Fitting an antibody to bacterial 3-dehydroquinate dehydratase

How does a protein grip a surface where charged, polar and greasy groups lie side by side? Covering hydrocarbon is generally favorable, but a polar group stripped of its water needs a new partner. This site on bacterial 3-dehydroquinate dehydratase poses both demands: a stretch bearing proline, glutamate and histidine lies near helices that mix acidic and hydrophobic side chains. All structures and binding outcomes described here are computed rather than measured.

The target sequence: MKKIAILNGPNLDRLGKREPEIYGHTTLADLEASLRAEFASTAELDFFQSNHEGALIDKIAVLADAKFDGIVINGAALTHTSVALRDALAGAHLPTVEVHISNIYKREEFRHTSLTAPIALAVISGLGLEGYFAAIRFLLKR

The starting antibody Fv: VH: QVQLVQSGAEVKKPGASVKVSCKAFGYTFTDSETHWVRQAPGQGLEWVGWINMFIPVARYAQKFQGRVTMTRDTSISTAYMELSRLRSDDTAVYYCARFSLDLGGALGSWGQGTMVTVSS VL: DIQMTQSPSSVSASVGDRVTIACQASQYVEKYLNWYQQRPGKAPQLLIYAASSLASGVPSRFSGSGSGTDFTLTINSLQPEDFATYYCQQSYSSYSTFGGGTKLEIK

Folding the sequences together gives this model.
């Protein structure tokens, strides 16, 4: 089975607990359970969330060393600010899809630029939690 | 304008199950929750639960755990609520309502209600 | 579960009166407190969301205030169409709850 990592950046551990007007009440744990159920026979999924830039960078190195087949990443705020995260993804040489739950182009100007998008195969924005499902399906059919 | 249309009234015996449908018109629903709320005759509103219309994740009030199942069919924009092992105190009007992100998570649109009567 | 306590359970008032309805949450709900109006035989309708924001089409005689645990709905200068039942609801938790309702009757 292909090994796909799902990485979530800062504050996504609060999904479903804060800002219900943006994200509703579905939690990160709910999403993980749904993804495991959907892909149980087709993929080995590895989930990681951190508020810490360095922890995400270290995780990406582990995934590269373990020869993972792909990365789905929602960098949250680090998407817009972190050259270090971008460089880690680039150096890992793993197929990567970037996801965003909201449509970042309808939000503040500072969210309209992604530092990690240039290293990704695709960017999915504004499809809610389906973006995670679509990203995994894409990586599995490569 | 969002419109929610529910299935018709049902009469059931104790121990049976009922499945109520709620079809949405006039919006995309990919990131919306559908909530179910019931009201027994002469009583207040009682929250039953919600289902996410895109990802089949649901939450049920403790009172209904083990007896209620919420599902959806996104191809026809329809949510369902099934309540099993019915008893007479399940007699109520059952409403579906749309969780509205643009309204701070309030229930902005309501179906017309489905009367479920449980009698021996 | 977050318990929602509404008071009073009923109130009699005349056209033109000012009415205040209270809602208290057993736990902090920030601003995620909503108010609904239900006329007899009809589905509830949203009046106020996020404690104080009027829903589209709601007359300005309705107002909401509060945050945290204590919330108030105020109706200034009651009109004949305002005689209905009012419910508060918290949408803070993934397990939502309603208050017991306040029936507003014509005196």
């Amino acid at each position: 089975m292909k090994k796909i990592a799902i990485l979530n950046g800062p504050n996504l551990d609060r999904l479903g607990k804060r800002e219900p007007e943006i994200y509703g009440h579905t939690t990160l744990a709910d999403l993980e359970a749904s993804l495991r159920a959907e892909f149980a026979s087709t993929a080995e999924l590895d989930f990681f969330q951190s508020n810490h830039e360095g922890a995400l960078i270290d995780k990406i190195a582990v995934l590269a060393d373990a020869k993972f087949d792909g990365i789905v990443i929602n960098g949250a705020a680090l998407t817009h600010t972190s050259v270090a995260l971008r460089d880690a993804l680039a150096g890992a040489h793993l197929p990567t899809v970037e996801v965003h739950i909201s449509n970042i182009y309808k939000r503040e100007e500072f969210r309209h630029t992604s530092l990690t998008a240039p290293i990704a195969l695709a960017v999915i924005s504004g499809l809610g939690l389906e973006g995670y499902f679509a990203a995994i399906r894409f990586l599995l059919k490569r | 304008q969002v419109q929610l249309v529910q299935s018709g009234a049902e009469v059931k015996k104790p121990g049976a199950s009922v499945k109520v449908s709620c079809k949405a018109f006039g919006y995309t629903f990919t990131d919306s929750e559908t909530h179910w709320v019931r009201q027994a005759p002469g009583q207040g509103l009682e929250w039953v639960g919600w289902i996410n219309m895109f990802i089949p994740v649901a939450r049920y009030a403790q009172k209904f755990q083990g007896r209620v199942t919420m599902t959806r069919d996104t191809s026809i924009s329809t949510a369902y609520m099934e309540l099993s092992r019915l008893r007479s105190d399940d007699t109520a009007v059952y409403y579906c309502a749309r969780f509205s992100l643009d309204l701070g998570g309030a229930l902005g649109s309501w179906g017309q209600g489905t009367m479920v009567t449980v009698s021996s | 579960d977050i318990q929602m306590t509404q008071s009073p359970s009923s109130v009699s008032a005349s056209v033109g009166d000012r009415v205040t309805i209270a809602c208290q949450a057993s736990q902090y709900v920030e601003k995620y407190l909503n108010w609904y109006q239900q006329r007899p035989g009809k589905a509830p309708q949203l009046l106020i969301y996020a404690a104080s924001s009027l829903a589209s089409g709601v007359p300005s005689r309705f107002s909401g205030s509060g945050s945290g645990t204590d919330f108030t709905l105020t109706i200034n200068s009651l009109q004949p169409e305002d005689f209905a039942t009012y419910y508060c609801q918290q949408s803070y938790s993934s397990y939502s709850t309603f208050g017991g309702g306040t029936k507003l009757e014509i005196k």

Numbering runs sequentially along each chain. At the start, target H25 is surrounded by heavy-chain E33, W50 and F99 and light-chain S91 and S94. Light-chain Y32 covers target P20 and E21, while CDR-H2 reaches target T26, D30, L129 and F133. Each variant is built on, and compared with, the best design so far, called the reference.

We begin with heavy-chain F99→I in CDR-H3, where the phenylalanine rests against target P20, G24 and H25. The substitution compromises predicted affinity and is not kept. No reliable bound structure emerges, so we can only infer that isoleucine, branched close to the backbone, fits this space poorly.

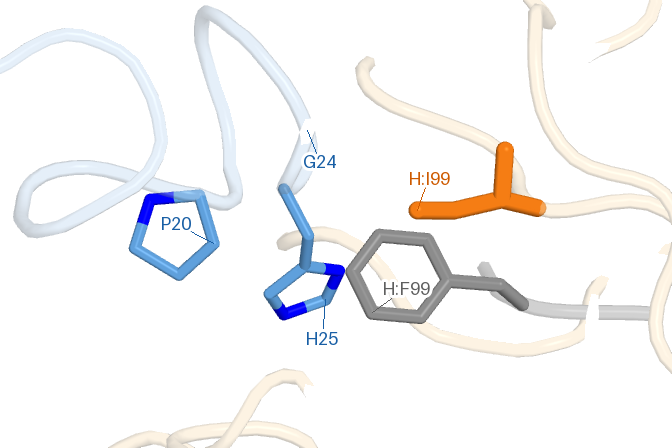
Heavy-chain F99→I, with the old side chain in gray, the new one in orange, and target P20, G24 and H25 in blue. Here and below, any dashes link polar atoms that lie close in one sampled model; a bond that most other predictions lack is treated as absent in the text.

The next variant pairs heavy-chain E33→K in CDR-H1 with heavy-chain L101→K in CDR-H3. The glutamate hydrogen-bonds to the backbone and side chain of target H25, and the leucine lies against target E21. The pair leaves the antibody a far weaker predicted binder and is discarded. Its placement on the target is uncertain. Lysine cannot accept hydrogen bonds as glutamate does, a plausible cause, though either substitution may contribute.

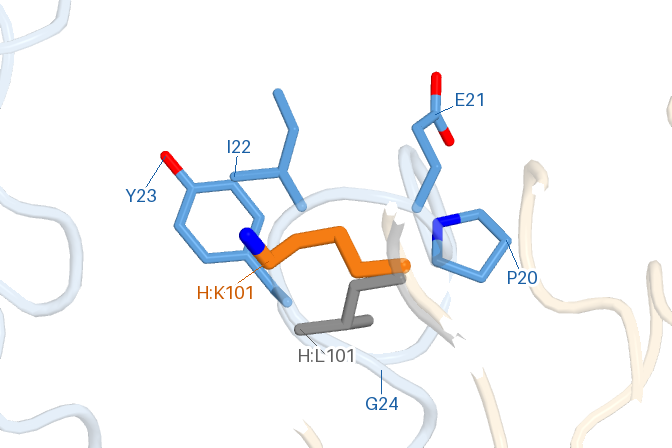
Heavy-chain L101→K, overlaid on the earlier design's pose, beside target P20 through G24.

Now consider heavy-chain V57→K in CDR-H2 with heavy-chain F99→V. The original valine touches target T26 and D30, and the phenylalanine covers target P20, G24 and H25. With both included, the antibody is expected to fall far short of the reference, which stands. No dependable geometry is available. Valine at 99 may share isoleucine's branching problem, but the lysine's effect cannot be separated out.

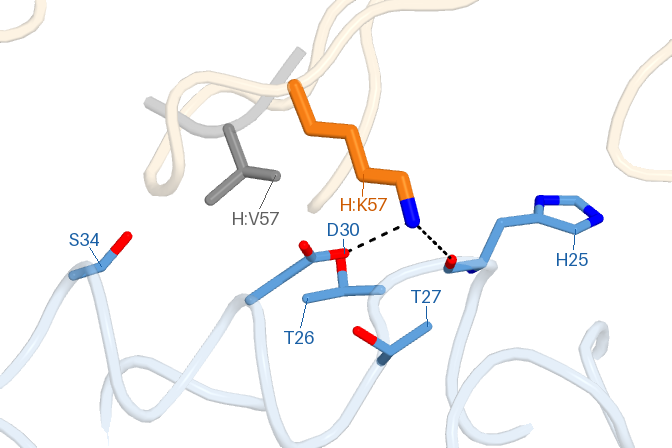
Heavy-chain V57→K near target T26, D30 and S34.

Heavy-chain G105→A adds a methyl group in CDR-H3, where glycine only grazes target E21. It is predicted to benefit binding, and this variant becomes the reference. The alanine sits against target P20 and E21, and light-chain K31 gains a salt bridge to that glutamate. The methyl probably fills a small gap and may also steady the loop.

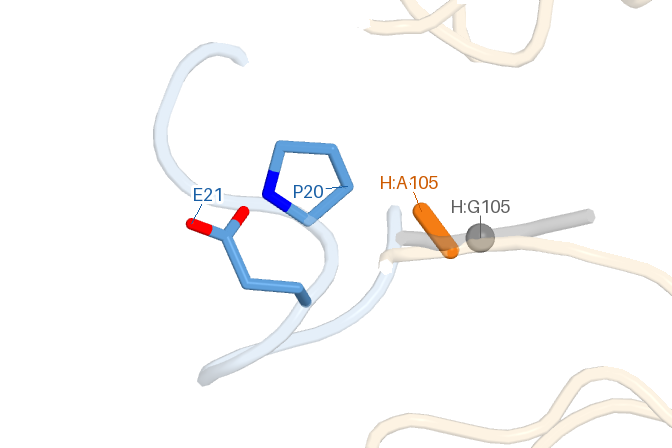
Heavy-chain G105→A beside target P20 and E21.

Heavy-chain V57→N puts an amide where valine meets target T26 and D30. If we introduce it, we see looser predicted binding, so valine stays. Yet the asparagine hydrogen-bonds to both target residues. Those bonds may fail to repay the cost of taking the amide out of water: a new hydrogen bond is not automatically a gain.

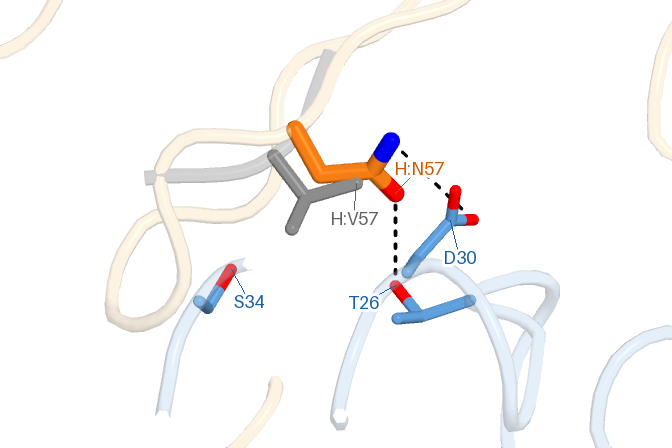
Heavy-chain V57→N with target T26, D30 and S34.

Next we try heavy-chain D31→N, at a CDR-H1 position without lasting target contact, and heavy-chain F99→L, replacing the ring against target P20, G24 and H25. Modelled binding rises, and both are carried forward. The asparagine makes no lasting contact either, and the leucine only brushes target H25, so contacts do not explain the gain. Leucine, which like phenylalanine branches farther from the backbone, may fit where isoleucine and valine do not. Removing a negative charge facing an acidic site could also help.

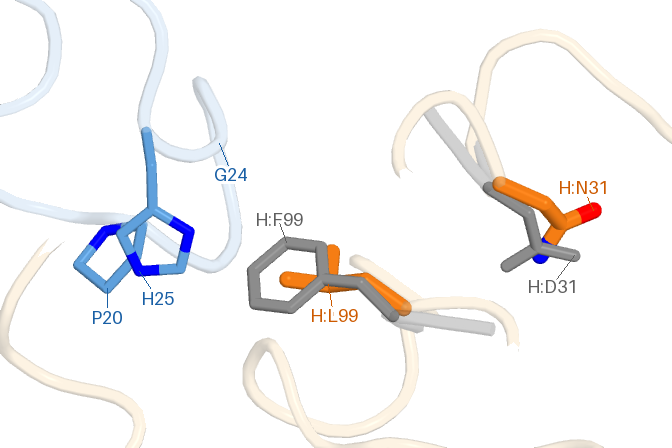
Heavy-chain F99→L and D31→N, shown with target P20, G24 and H25.

Heavy-chain I55→V shortens a CDR-H2 residue lying on target L129 and F133, while heavy-chain L99→Q puts a polar group at the edge of target H25. Together they severely compromise predicted affinity, and neither is kept. Without a trustworthy bound structure, we can only suggest lost hydrophobic coverage, a buried amide lacking partners, or both.

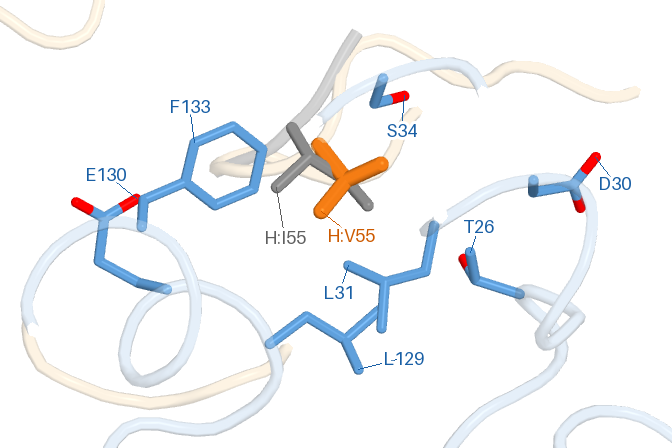
Heavy-chain I55→V near target L31, S34, L129 and F133.

Heavy-chain E33→S, made alone, removes the carboxylate that hydrogen-bonds to target H25. It leaves the antibody a far weaker binder in the prediction, so glutamate stays. The variant has no well-defined placement. Serine is probably too short to reach the histidine's backbone and ring, and since nothing else changes, this is direct evidence that the glutamate matters.

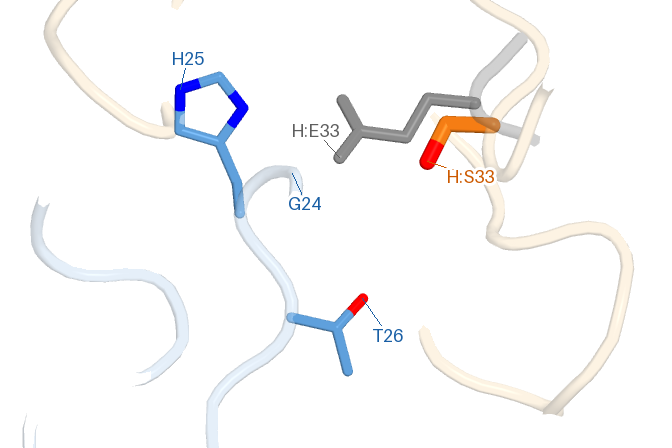
Heavy-chain E33→S with target G24, H25 and T26.

Take heavy-chain I55→L with light-chain Y92→L in CDR-L3. The isoleucine contacts target L129 and F133, while the tyrosine merely skims target P20 and H25. With this pair included, the antibody is expected to outbind the reference, and so replaces it. Heavy-chain L55 keeps the hydrophobic contacts and adds target S34, and light-chain L92 settles against target P20. Better shape matching at either position could account for the gain.

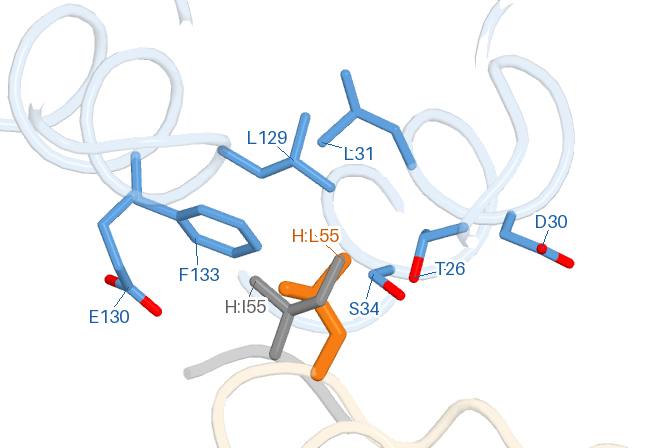
Heavy-chain I55→L near target S34, L129 and F133.

Heavy-chain V57→K now comes with light-chain Y32→V in CDR-L1. The heavy-chain valine touches target T26 and D30; the tyrosine covers target P20 and E21 and hydrogen-bonds to the latter. The combination is predicted to be strongly detrimental and is dropped. The lysine forms a salt bridge with target D30, but light-chain V32 reaches only target P20. Losing the tyrosine's hold on the glutamate plausibly outweighs the new bridge, although the lysine may itself be costly.

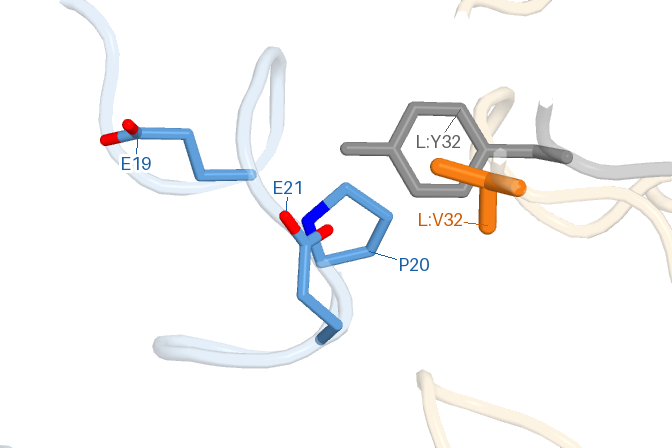
Light-chain Y32→V beside target E19, P20 and E21.

Heavy-chain F54→R replaces a CDR-H2 ring lying against target E130, and light-chain S94→G removes a CDR-L3 side chain touching target H25. If we introduce both, predicted binding stays about level, and the reference is unchanged. The arginine makes a salt bridge to target E130, while the glycine scarcely reaches the histidine. A gain and a loss may cancel, or neither may matter much.

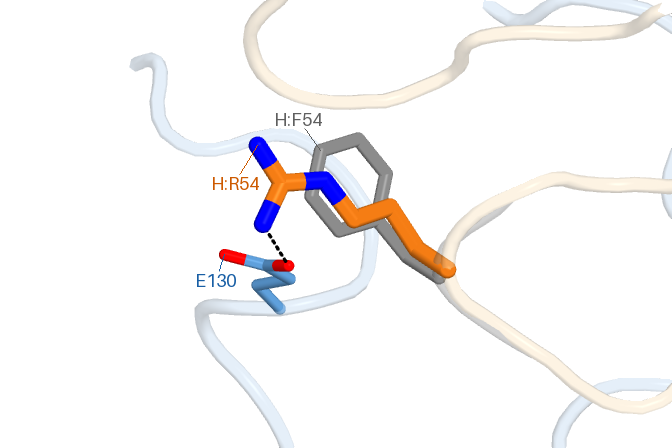
Heavy-chain F54→R with target E130.

We then try heavy-chain P56→G, where the CDR-H2 proline grazes target S34, with light-chain S94→A, where serine meets target H25. Computed binding rises, and the pair enters the reference. The alanine keeps the histidine contact, and the glycine has no lasting partner. Elsewhere, heavy-chain T30 gains a hydrogen bond to target E130, and heavy-chain F54 and L55 reach target F133 and T26 respectively, while heavy-chain F29 leaves target L127. Glycine may let CDR-H2 settle differently, though the alanine could share the credit.

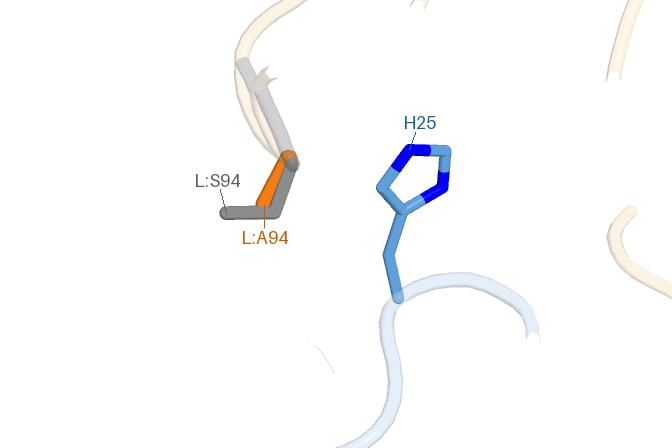
Light-chain S94→A with target H25.

Heavy-chain L101→F and light-chain A94→Y enlarge residues that touch target E21 and H25, respectively. These substitutions compromise predicted affinity and are not kept. The phenylalanine extends to target I22 and G24, and the tyrosine still contacts the histidine. However, the backbones of light-chain L92 and S93 lose their hydrogen bonds to target H25, as does heavy-chain T30 to target E130. The added bulk probably nudges polar partners out of alignment.

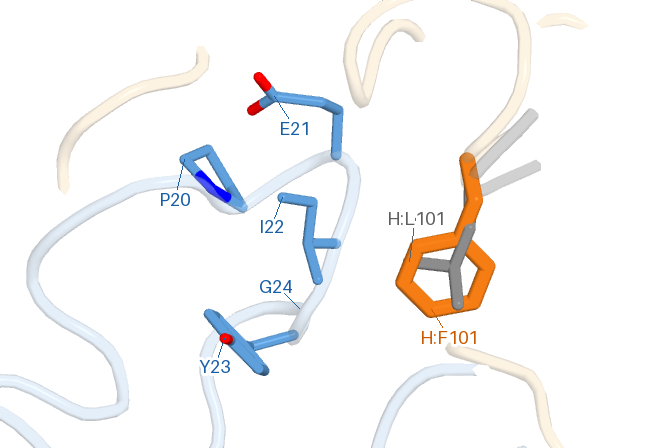
Heavy-chain L101→F near target E21, I22 and G24.

Heavy-chain N31→R changes a residue at the fringe of target G128, L129 and E130, and heavy-chain G104→L changes a CDR-H3 glycine just in reach of target E21. The pair leaves the antibody a weaker predicted binder, and the reference stands. The arginine only brushes target L127 and E130, while the leucine rests on target E21. These contacts do not explain the loss; perhaps the loop needs glycine's backbone freedom.

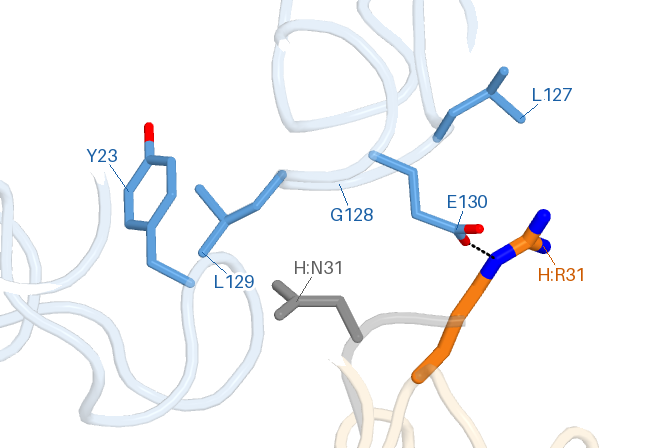
Heavy-chain N31→R near target Y23 and L127 through E130.

The best design overall carries heavy-chain D31→N, I55→L, P56→G, F99→L and G105→A, with light-chain Y92→L and S94→A. It is predicted to bind far better than the start, and its interface is modelled with confidence.

Its sequence: VH: QVQLVQSGAEVKKPGASVKVSCKAFGYTFTNSETHWVRQAPGQGLEWVGWINMFLGVARYAQKFQGRVTMTRDTSISTAYMELSRLRSDDTAVYYCARLSLDLGAALGSWGQGTMVTVSS VL: DIQMTQSPSSVSASVGDRVTIACQASQYVEKYLNWYQQRPGKAPQLLIYAASSLASGVPSRFSGSGSGTDFTLTINSLQPEDFATYYCQQSLSAYSTFGGGTKLEIK

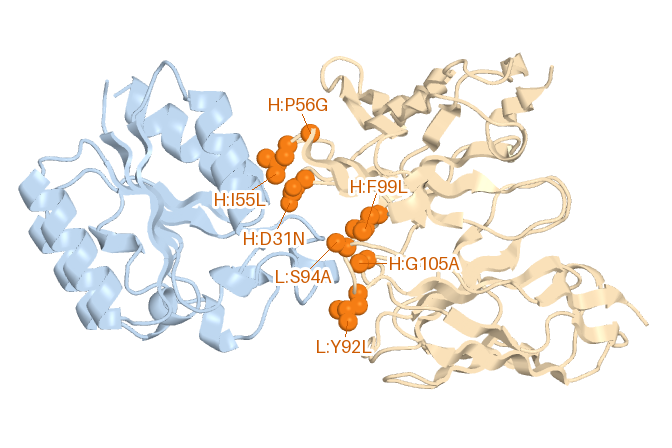
The final complex, with the target in pale blue, the antibody in pale orange, and side chains that differ from the start as orange spheres.

What does this target want? The predictions favor holding target H25 with a glutamate at heavy-chain 33, the ring of heavy-chain W50, and hydrogen bonds from the CDR-L3 backbone, with a small alanine at light-chain 94. Around target P20 and E21, they favor tyrosine at light-chain 32, alanine at heavy-chain 105, and leucines at heavy-chain 101 and light-chain 92. Toward target L129 and F133, they favor hydrophobic heavy-chain F54 and L55 followed by glycine, with valine at heavy-chain 57 beside target D30. Heavy-chain T30, N52 and R59 supply polar partners for target E130, T26 and D30, though none is varied here.

The predictions argue against shortening heavy-chain E33, putting asparagine at heavy-chain 57, or placing a beta-branched residue at heavy-chain 99, where leucine serves. More tentatively, because the evidence comes from paired substitutions, they disfavor a polar residue at heavy-chain 99, the loss of light-chain Y32, and large side chains crowding the stretch from target E21 to H25. On the whole, they favor modest changes of shape that preserve existing hydrogen bonds over added charge or bulk.